The target was a Toprim domain-containing protein from the TACK group.

Target sequence: MIYERDEIALKIREFIESLNQESKGGAIVIVEGKKDAIALRRVDFRGEILIYNNFKGIINFVDYVSRRGRKVILLLDRDRKGRELTSKILKKFELLCPHDSLYYKKRFVKITHGKLMCIENLSTYNLPFIES

Starting minibinder sequence: NEEEFIELVIRFMKKFKDDPNKQRGLYAYIAIIAGMDEEERKEAIEEAIKELKVYLEKEEEEESQ

Predicted structure:
Amino acid sequence: MIYERDEIALKIREFIESLNQESKGGAIVIVEGKKDAIALRRVDFRGEILIYNNFKGIINFVDYVSRRGRKVILLLDRDRKGRELTSKILKKFELLCPHDSLYYKKRFVKITHGKLMCIENLSTYNLPFIES
Amino acid sequence: NEEEFIELVIRFMKKFKDDPNKQRGLYAYIAIIAGMDEEERKEAIEEAIKELKVYLEKEEEEESQ
Repeated sequence: MIYERDEIALKIREFIESLNQESKGGAIVIVEGKKDAIALRRVDFRGEILIYNNFKGIINFVDYVSRRGRKVILLLDRDRKGRELTSKILKKFELLCPHDSLYYKKRFVKITHGKLMCIENLSTYNLPFIES
Repeated sequence: NEEEFIELVIRFMKKFKDDPNKQRGLYAYIAIIAGMDEEERKEAIEEAIKELKVYLEKEEEEESQ
């Protein structure tokens, strides 16, 4: 019991250290809402955070992100249907644009699989564990 | 409506295939809505369909001239 909580806290600290290194390299961390951003600051993430809910619509968001030209790290929990949606899009993208899809598929998988495990833990606890 | 959204995403990616920054922006949006709960995601998809249709129709008209 105690060792499990200590192990989770260590994994969270390691994950946040990794995010801070990515941010020093120029990455922007994107979260859905303000509560997510507050939670990240509480666990000592010091990099730039972009809050999706501050944007009005998909085009304004896409334009803002595209103008920055920087690596983005998406800190989001995905359920099964969300994973199915992204898989369908990636599959169709590969059929239409094979060269480009391989590049973006690789980045998407790296961001979501490695970091998503840590993000799912944060989302699962709804940040009360991290609030401490 | 999900299939319509996917078709519009593909049209966007194809239209802007030489603009990787715009592609990155759309990928970021897709990942965000995939992280929403089902009800929020359905609402976001409906709004995105409306915006993408208007946006892409305008871009295609300008291209046709």

All structures and binding outcomes described here were predicted computationally rather than measured.

## Mutant 1: A48E+L52F

Binder Ala48 and Leu52, in helix 3, both rested against target Ile58. Set against the starting design, the A48E+L52F variant was predicted to be a far weaker binder. It could not be placed reliably on the target. Larger side chains may have crowded Ile58, although neither substitution was tested alone.

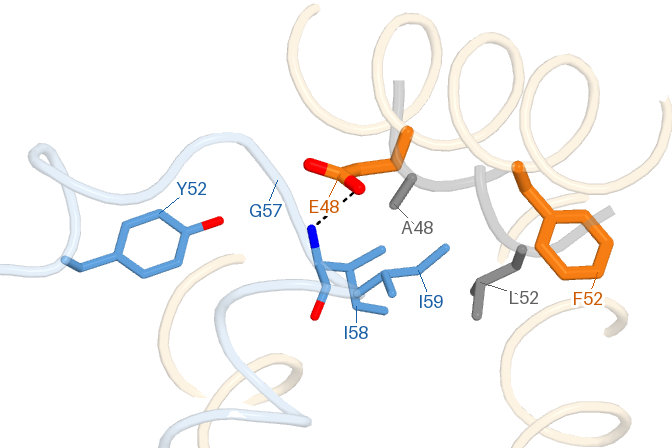
A48E+L52F near target Tyr52, Ile58 and Ile59, with old side chains in gray, new ones in orange and target residues in blue. The close-ups each come from a single predicted structure, whose polar contacts are dashed; a bond that most other predictions lack is treated as absent in the text.

## Mutant 2: Y29F+A31G

In binder helix 2, Tyr29 contacted target Tyr52, Ile58 and Phe61, while Ala31 met target Leu74 and Phe108. The change helped predicted binding, and this mutant became the current lead. Phe29 kept the same partners, whereas Gly31 only grazed the target. Removing the hydroxyl may have suited the largely nonpolar patch around position 29, but the glycine could also have contributed.

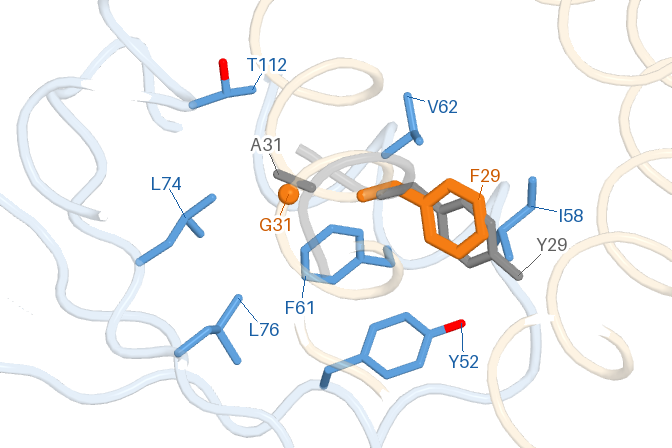
Y29F+A31G with target Tyr52, Ile58, Phe61 and Leu74.

## Mutant 3: K22I+A48L+Y55F

Binder Lys22, in helix 2, formed a salt bridge with target Asp63; in helix 3, Ala48 and Tyr55 contacted target Ile58 and Ile59, respectively. The substitutions were predicted to weaken binding greatly. No dependable complex emerged. Crowding at position 48 was again plausible, this time without an added charge.

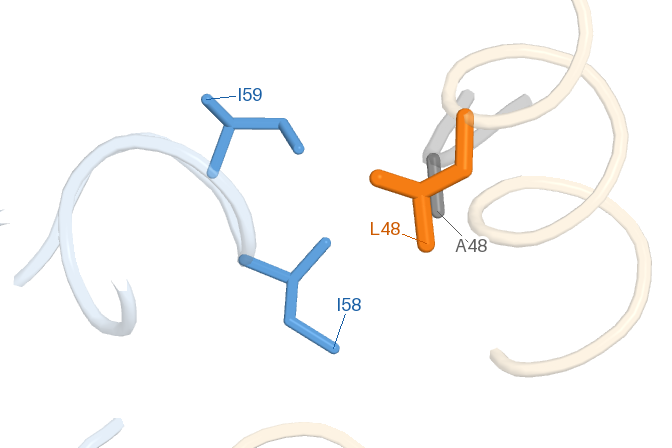
A48L beside target Ile58 and Ile59.

## Mutant 4: F12Q+R41Q

Phe12, in binder helix 1, brushed target Val62, and Arg41, in helix 3, paired with target Asp79 and lay against Lys81. Predicted affinity after F12Q+R41Q was reduced. Gln12 made no lasting contact, and Gln41 only skimmed target Lys81 and Gly82. Loss of the salt bridge may have contributed, as may loss of the aromatic ring.

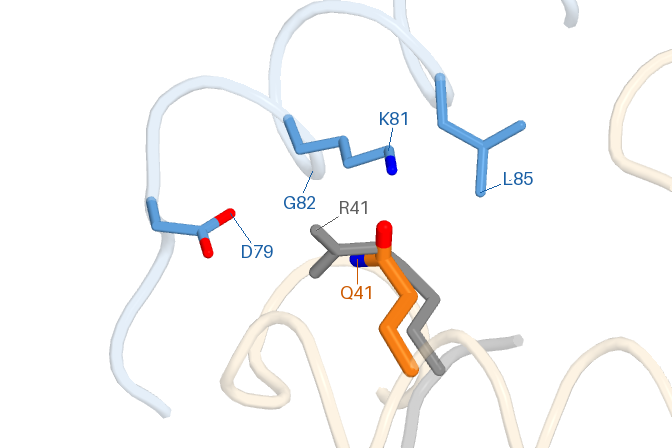
R41Q with target Asp79, Lys81 and Gly82.

## Mutant 5: L26A+M36Q

Binder Leu26, in helix 2, contacted target Val62, and Met36, in the following loop, met target Glu32 and Tyr52. The variant was modelled as a much weaker binder than the current lead. Both new residues touched those partners only lightly, suggesting that a shorter side chain and a more polar one had given up useful packing.

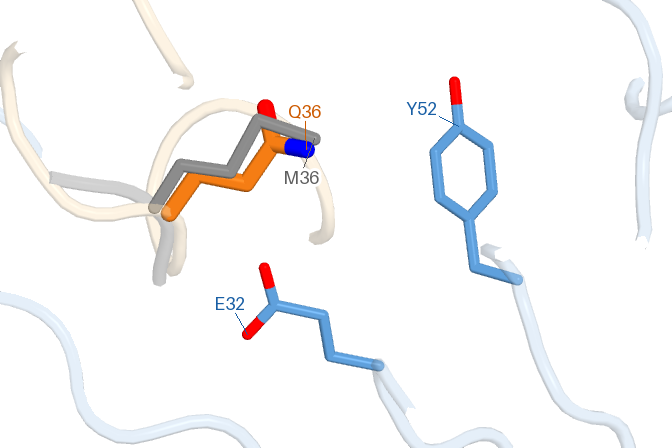
M36Q beside target Glu32 and Tyr52.

## Mutant 6: Y27N+A34E

In binder helix 2, Tyr27 contacted target Phe93, Arg107, Phe108 and Ile111 and hydrogen-bonded to the Tyr104 backbone; Ala34 met target Arg78 and Gly82. The change was about neutral for predicted binding and was not kept. Asn27 bonded to the backbone of target Leu96, and Glu34 formed a salt bridge with target Arg78. These polar contacts may have offset the lost aromatic packing.

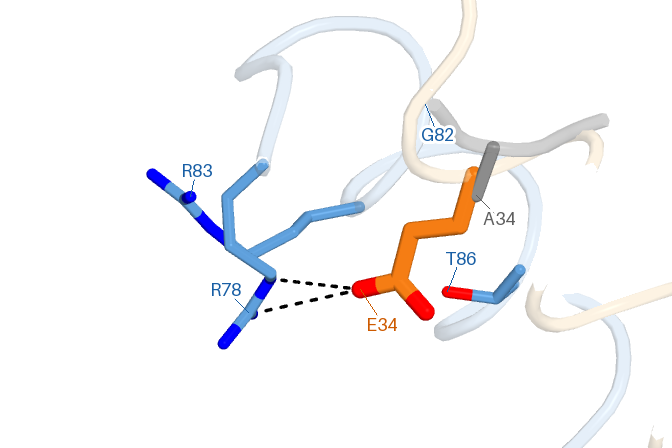
A34E with target Arg78, Gly82, Arg83 and Thr86.

## Mutant 7: E3A+A48Y

Binder Glu3, in helix 1, formed a salt bridge with target Lys92, and binder Ala48 sat against target Ile58. E3A+A48Y was predicted to weaken binding sharply. Ala3 lost the bridge, while Tyr48 still reached Ile58. The result fitted a preference for a small residue at position 48, although every enlargement had come with other substitutions.

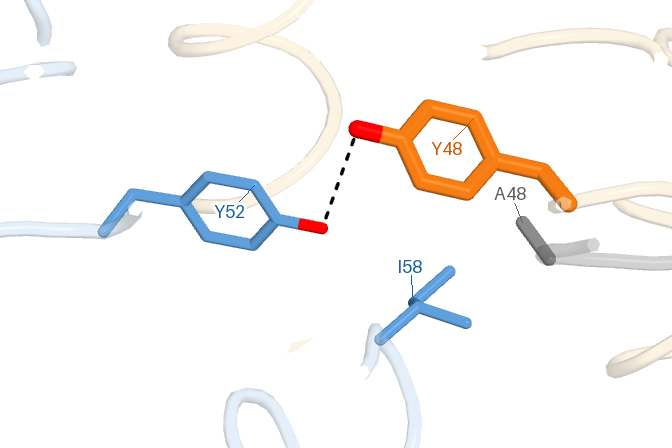
A48Y beside target Tyr52 and Ile58.

## Mutant 8: R24M+G25A+E40K

In binder helix 2, Arg24 contacted target Val72 and Ile111 close to the like-charged Arg107, and Gly25 grazed target Phe61, Val62 and Val65. Glu40, in helix 3, lay near target Glu32. Computed affinity improved, and this mutant became the current lead. Met24 retained Val72, Ala25 settled against Val62 and Val65, and Lys40 formed a salt bridge with Glu32. Relief of charge repulsion and the filling of a small gap were both plausible causes.

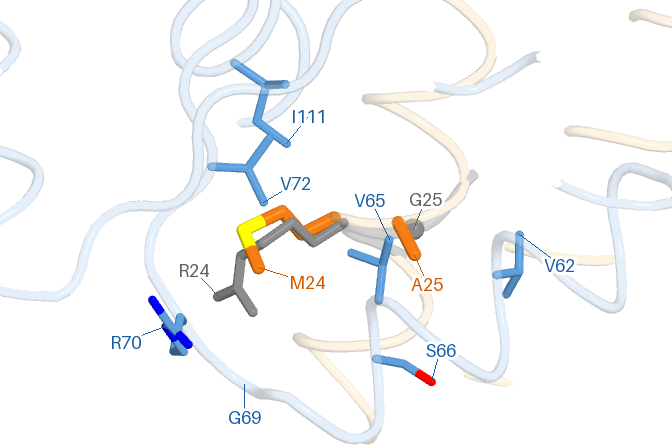
R24M+G25A with target Val62, Val65, Val72 and Ile111.

## Mutant 9: I6V+N21S

Ile6, in binder helix 1, contacted target Lys88, Ile89 and Lys92; Asn21, in helix 2, touched target Ser66 and hydrogen-bonded to its backbone. The variant was a weaker predicted binder than the current lead. Val6 no longer reached Lys92, and Ser21 stayed against Ser66 without the bond. Either side chain may have been too short.

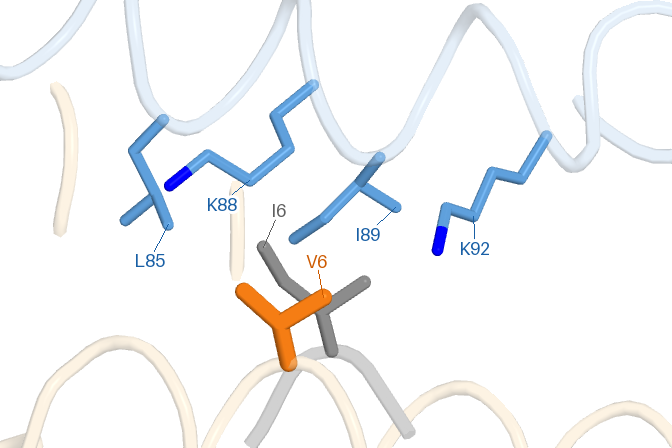
I6V with target Leu85, Lys88, Ile89 and Lys92.

## Mutant 10: F12Y+A28I

Binder Phe12 lightly touched target Val62, and Ala28, in helix 2, lay against target Phe61 and Leu74. The change hurt predicted binding severely. Tyr12 remained marginal, while Ile28 additionally reached target Val72. Binder Met24 lost that same valine, and binder Lys40 lost its salt bridge, suggesting that the bulkier isoleucine had shifted the binder.

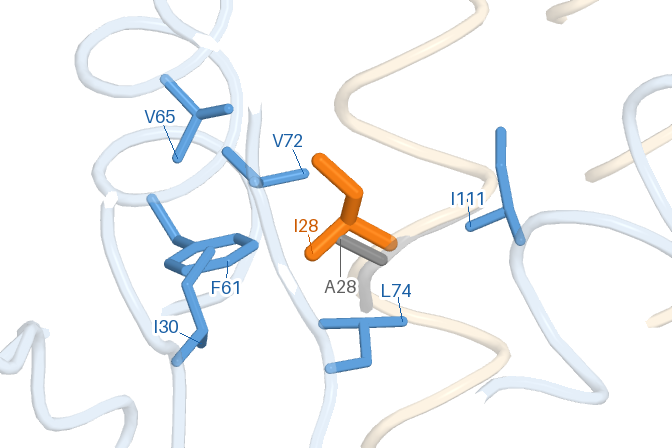
A28I among target Phe61, Val72 and Leu74.

## Mutant 11: K22M+Y27M

Binder Lys22 now rested on target Ser66, while binder Tyr27 still met target Phe93, Arg107, Phe108, Ile111 and the Tyr104 backbone. The substitutions were predicted to leave binding essentially unchanged and were not carried forward. Met22 contacted target Val62 and Ser66, and Met27 contacted target Tyr104, Arg107 and Phe108. Position 27 again appeared not to require a ring.

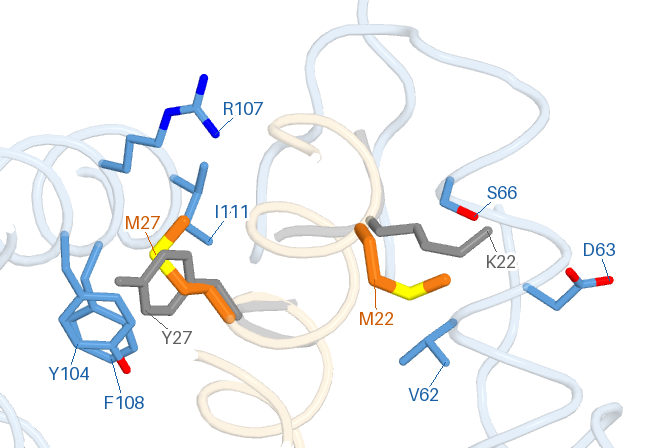
K22M+Y27M with target Val62, Ser66, Tyr104, Arg107 and Phe108.

## Mutant 12: K22E+A25M

Binder Lys22 lay against target Ser66, and binder Ala25 against target Val62 and Val65. Predicted affinity after K22E+A25M was greatly reduced. The binder's placement became uncertain. Methionine may have overfilled the space by the valines, or glutamate may have been repelled by target Asp63.

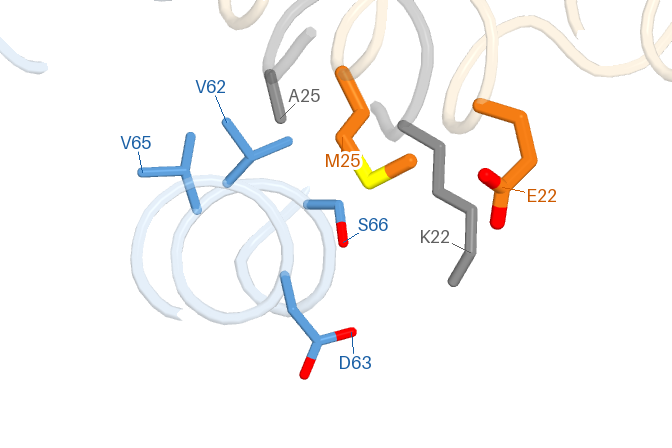
K22E+A25M with target Val62, Asp63, Val65 and Ser66.

## Mutant 13: A25V+G35W

Binder Ala25 contacted target Val62 and Val65, and Gly35, at the end of helix 2, skimmed target Glu32 and Asp77. Compared with the current lead, the variant was a far weaker predicted binder. No reliable bound arrangement was found. Even valine may have been too large at position 25, although the tryptophan could equally have been responsible.

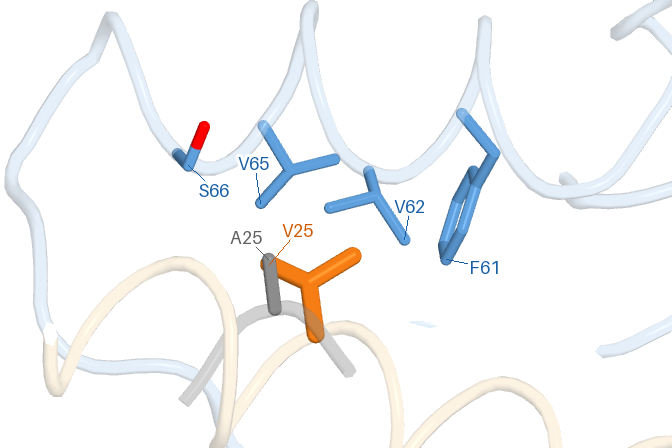
A25V with target Phe61, Val62, Val65 and Ser66.

## Mutant 14: F29I+R41M

Binder Phe29 contacted target Tyr52, Ile58 and Phe61, and binder Arg41 lay along target Lys81. The change hurt modelled binding badly. Both new residues kept those partners, so their own contacts did not explain the result. Nearby, binder Leu26, Ala28 and Ile33 lost contacts, perhaps because the β-branched isoleucine altered how helix 2 sat.

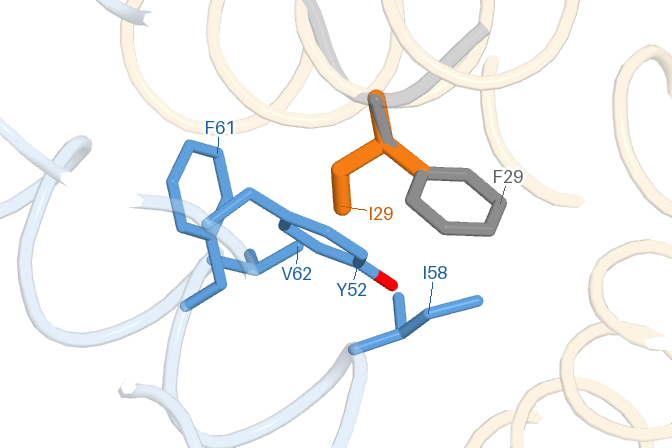
F29I among target Tyr52, Ile58, Phe61 and Val62.

## Mutant 15: F5N+N21P+G35A

Binder Phe5, in helix 1, grazed target Ile89; binder Asn21 bonded to the backbone of target Ser66; and binder Gly35 brushed target Glu32 and Asp77. The substitutions were predicted to weaken binding. Asn5 had no persistent contact, Ala35 touched only lightly, and Pro21 met Ser66 without the hydrogen bond. That loss, shared with N21S, was one possible cause.

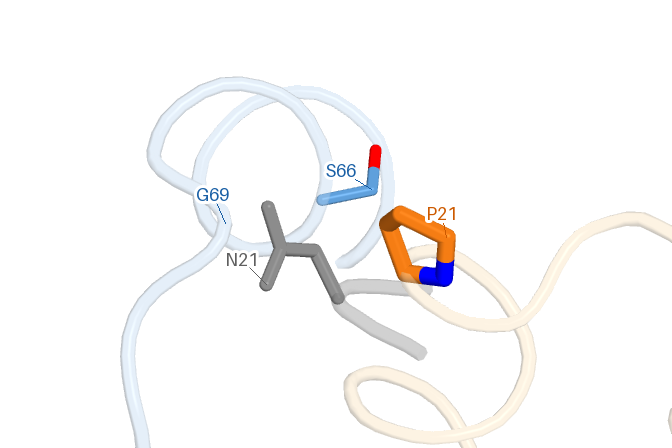
N21P beside target Ser66 and Gly69.

## Mutant 16: E7D+F29L

Binder Glu7, in helix 1, had no stable target partner, while binder Phe29 contacted target Tyr52, Ile58 and Phe61. Predicted affinity improved, and this mutant became the current lead. Asp7 formed a salt bridge with target Lys92, and Leu29 kept the ring's partners and added target Val62. Leucine favors helices and may have fitted where isoleucine did not, but its effect was not isolated. Binder Asn21 lost its hydrogen bond, which was therefore apparently dispensable.

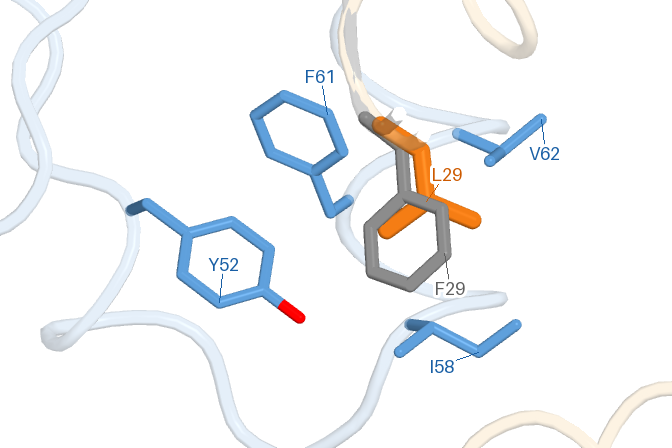
F29L among target Tyr52, Ile58, Phe61 and Val62.

## Mutant 17: I10M+K22R+I32N

Ile10, in binder helix 1, contacted target Lys92 and Phe93. In helix 2, Lys22 paired with target Asp63 and made a backbone hydrogen bond to Ser66, and Ile32 met target Ile30, Tyr52 and Leu74. The variant was predicted to bind more weakly than the current lead. Met10 kept its partners, Arg22 lost both polar interactions, and Asn32 touched target Tyr52 and Leu76. Placing an amide in this hydrophobic patch was probably part of the cost.

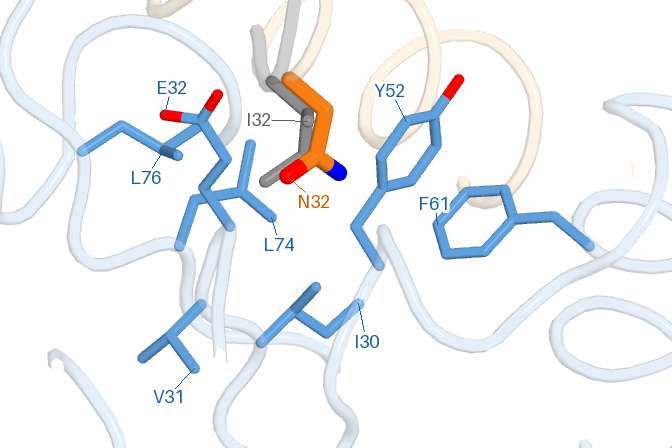
I32N with target Ile30, Tyr52, Leu74 and Leu76.

## Final design

Mutant 16 was the best design overall. It carried Y29F+A31G, R24M+G25A+E40K and E7D+F29L, and was predicted to bind far better than the starting design, with a confidently modelled interface.

Final sequence: NEEEFIDLVIRFMKKFKDDPNKQMALYALIGIIAGMDEEKRKEAIEEAIKELKVYLEKEEEEESQ

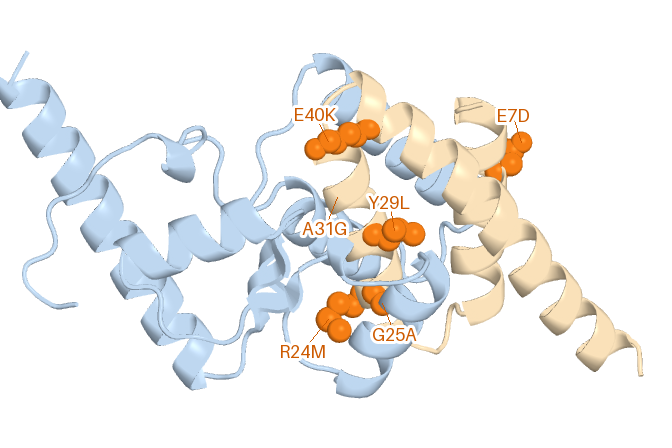
The final complex, with the target in pale blue, the binder in pale orange and side chains that differ from the start as orange spheres.

## What the predictions favored

The predictions favored a largely nonpolar face on binder helix 2. Alanines at 25 and 28 fitted against target Phe61, Val62 and Val65, while the larger Met24, Leu29 and Ile32 reached target Val72, Ile58 and Tyr52, respectively. On either side, binder Ile6 and Ile10 covered target Ile89 and Phe93, and binder Ala48 and Leu52 met target Ile58. Complementary charges accompanied this packing: binder Asp7, Lys22, Lys40 and Arg41 faced target Lys92, Asp63, Glu32 and Asp79, respectively. Binder position 27 appeared tolerant.

Because substitutions always came in groups, preferences at single positions remained inferences. With that caveat, the predictions argued against residues larger than alanine at binder positions 25, 28 and 48, isoleucine at 29, replacing Arg41, shortening Ile6 or Leu26, polar side chains at 32 or 36, and like charges facing across the interface.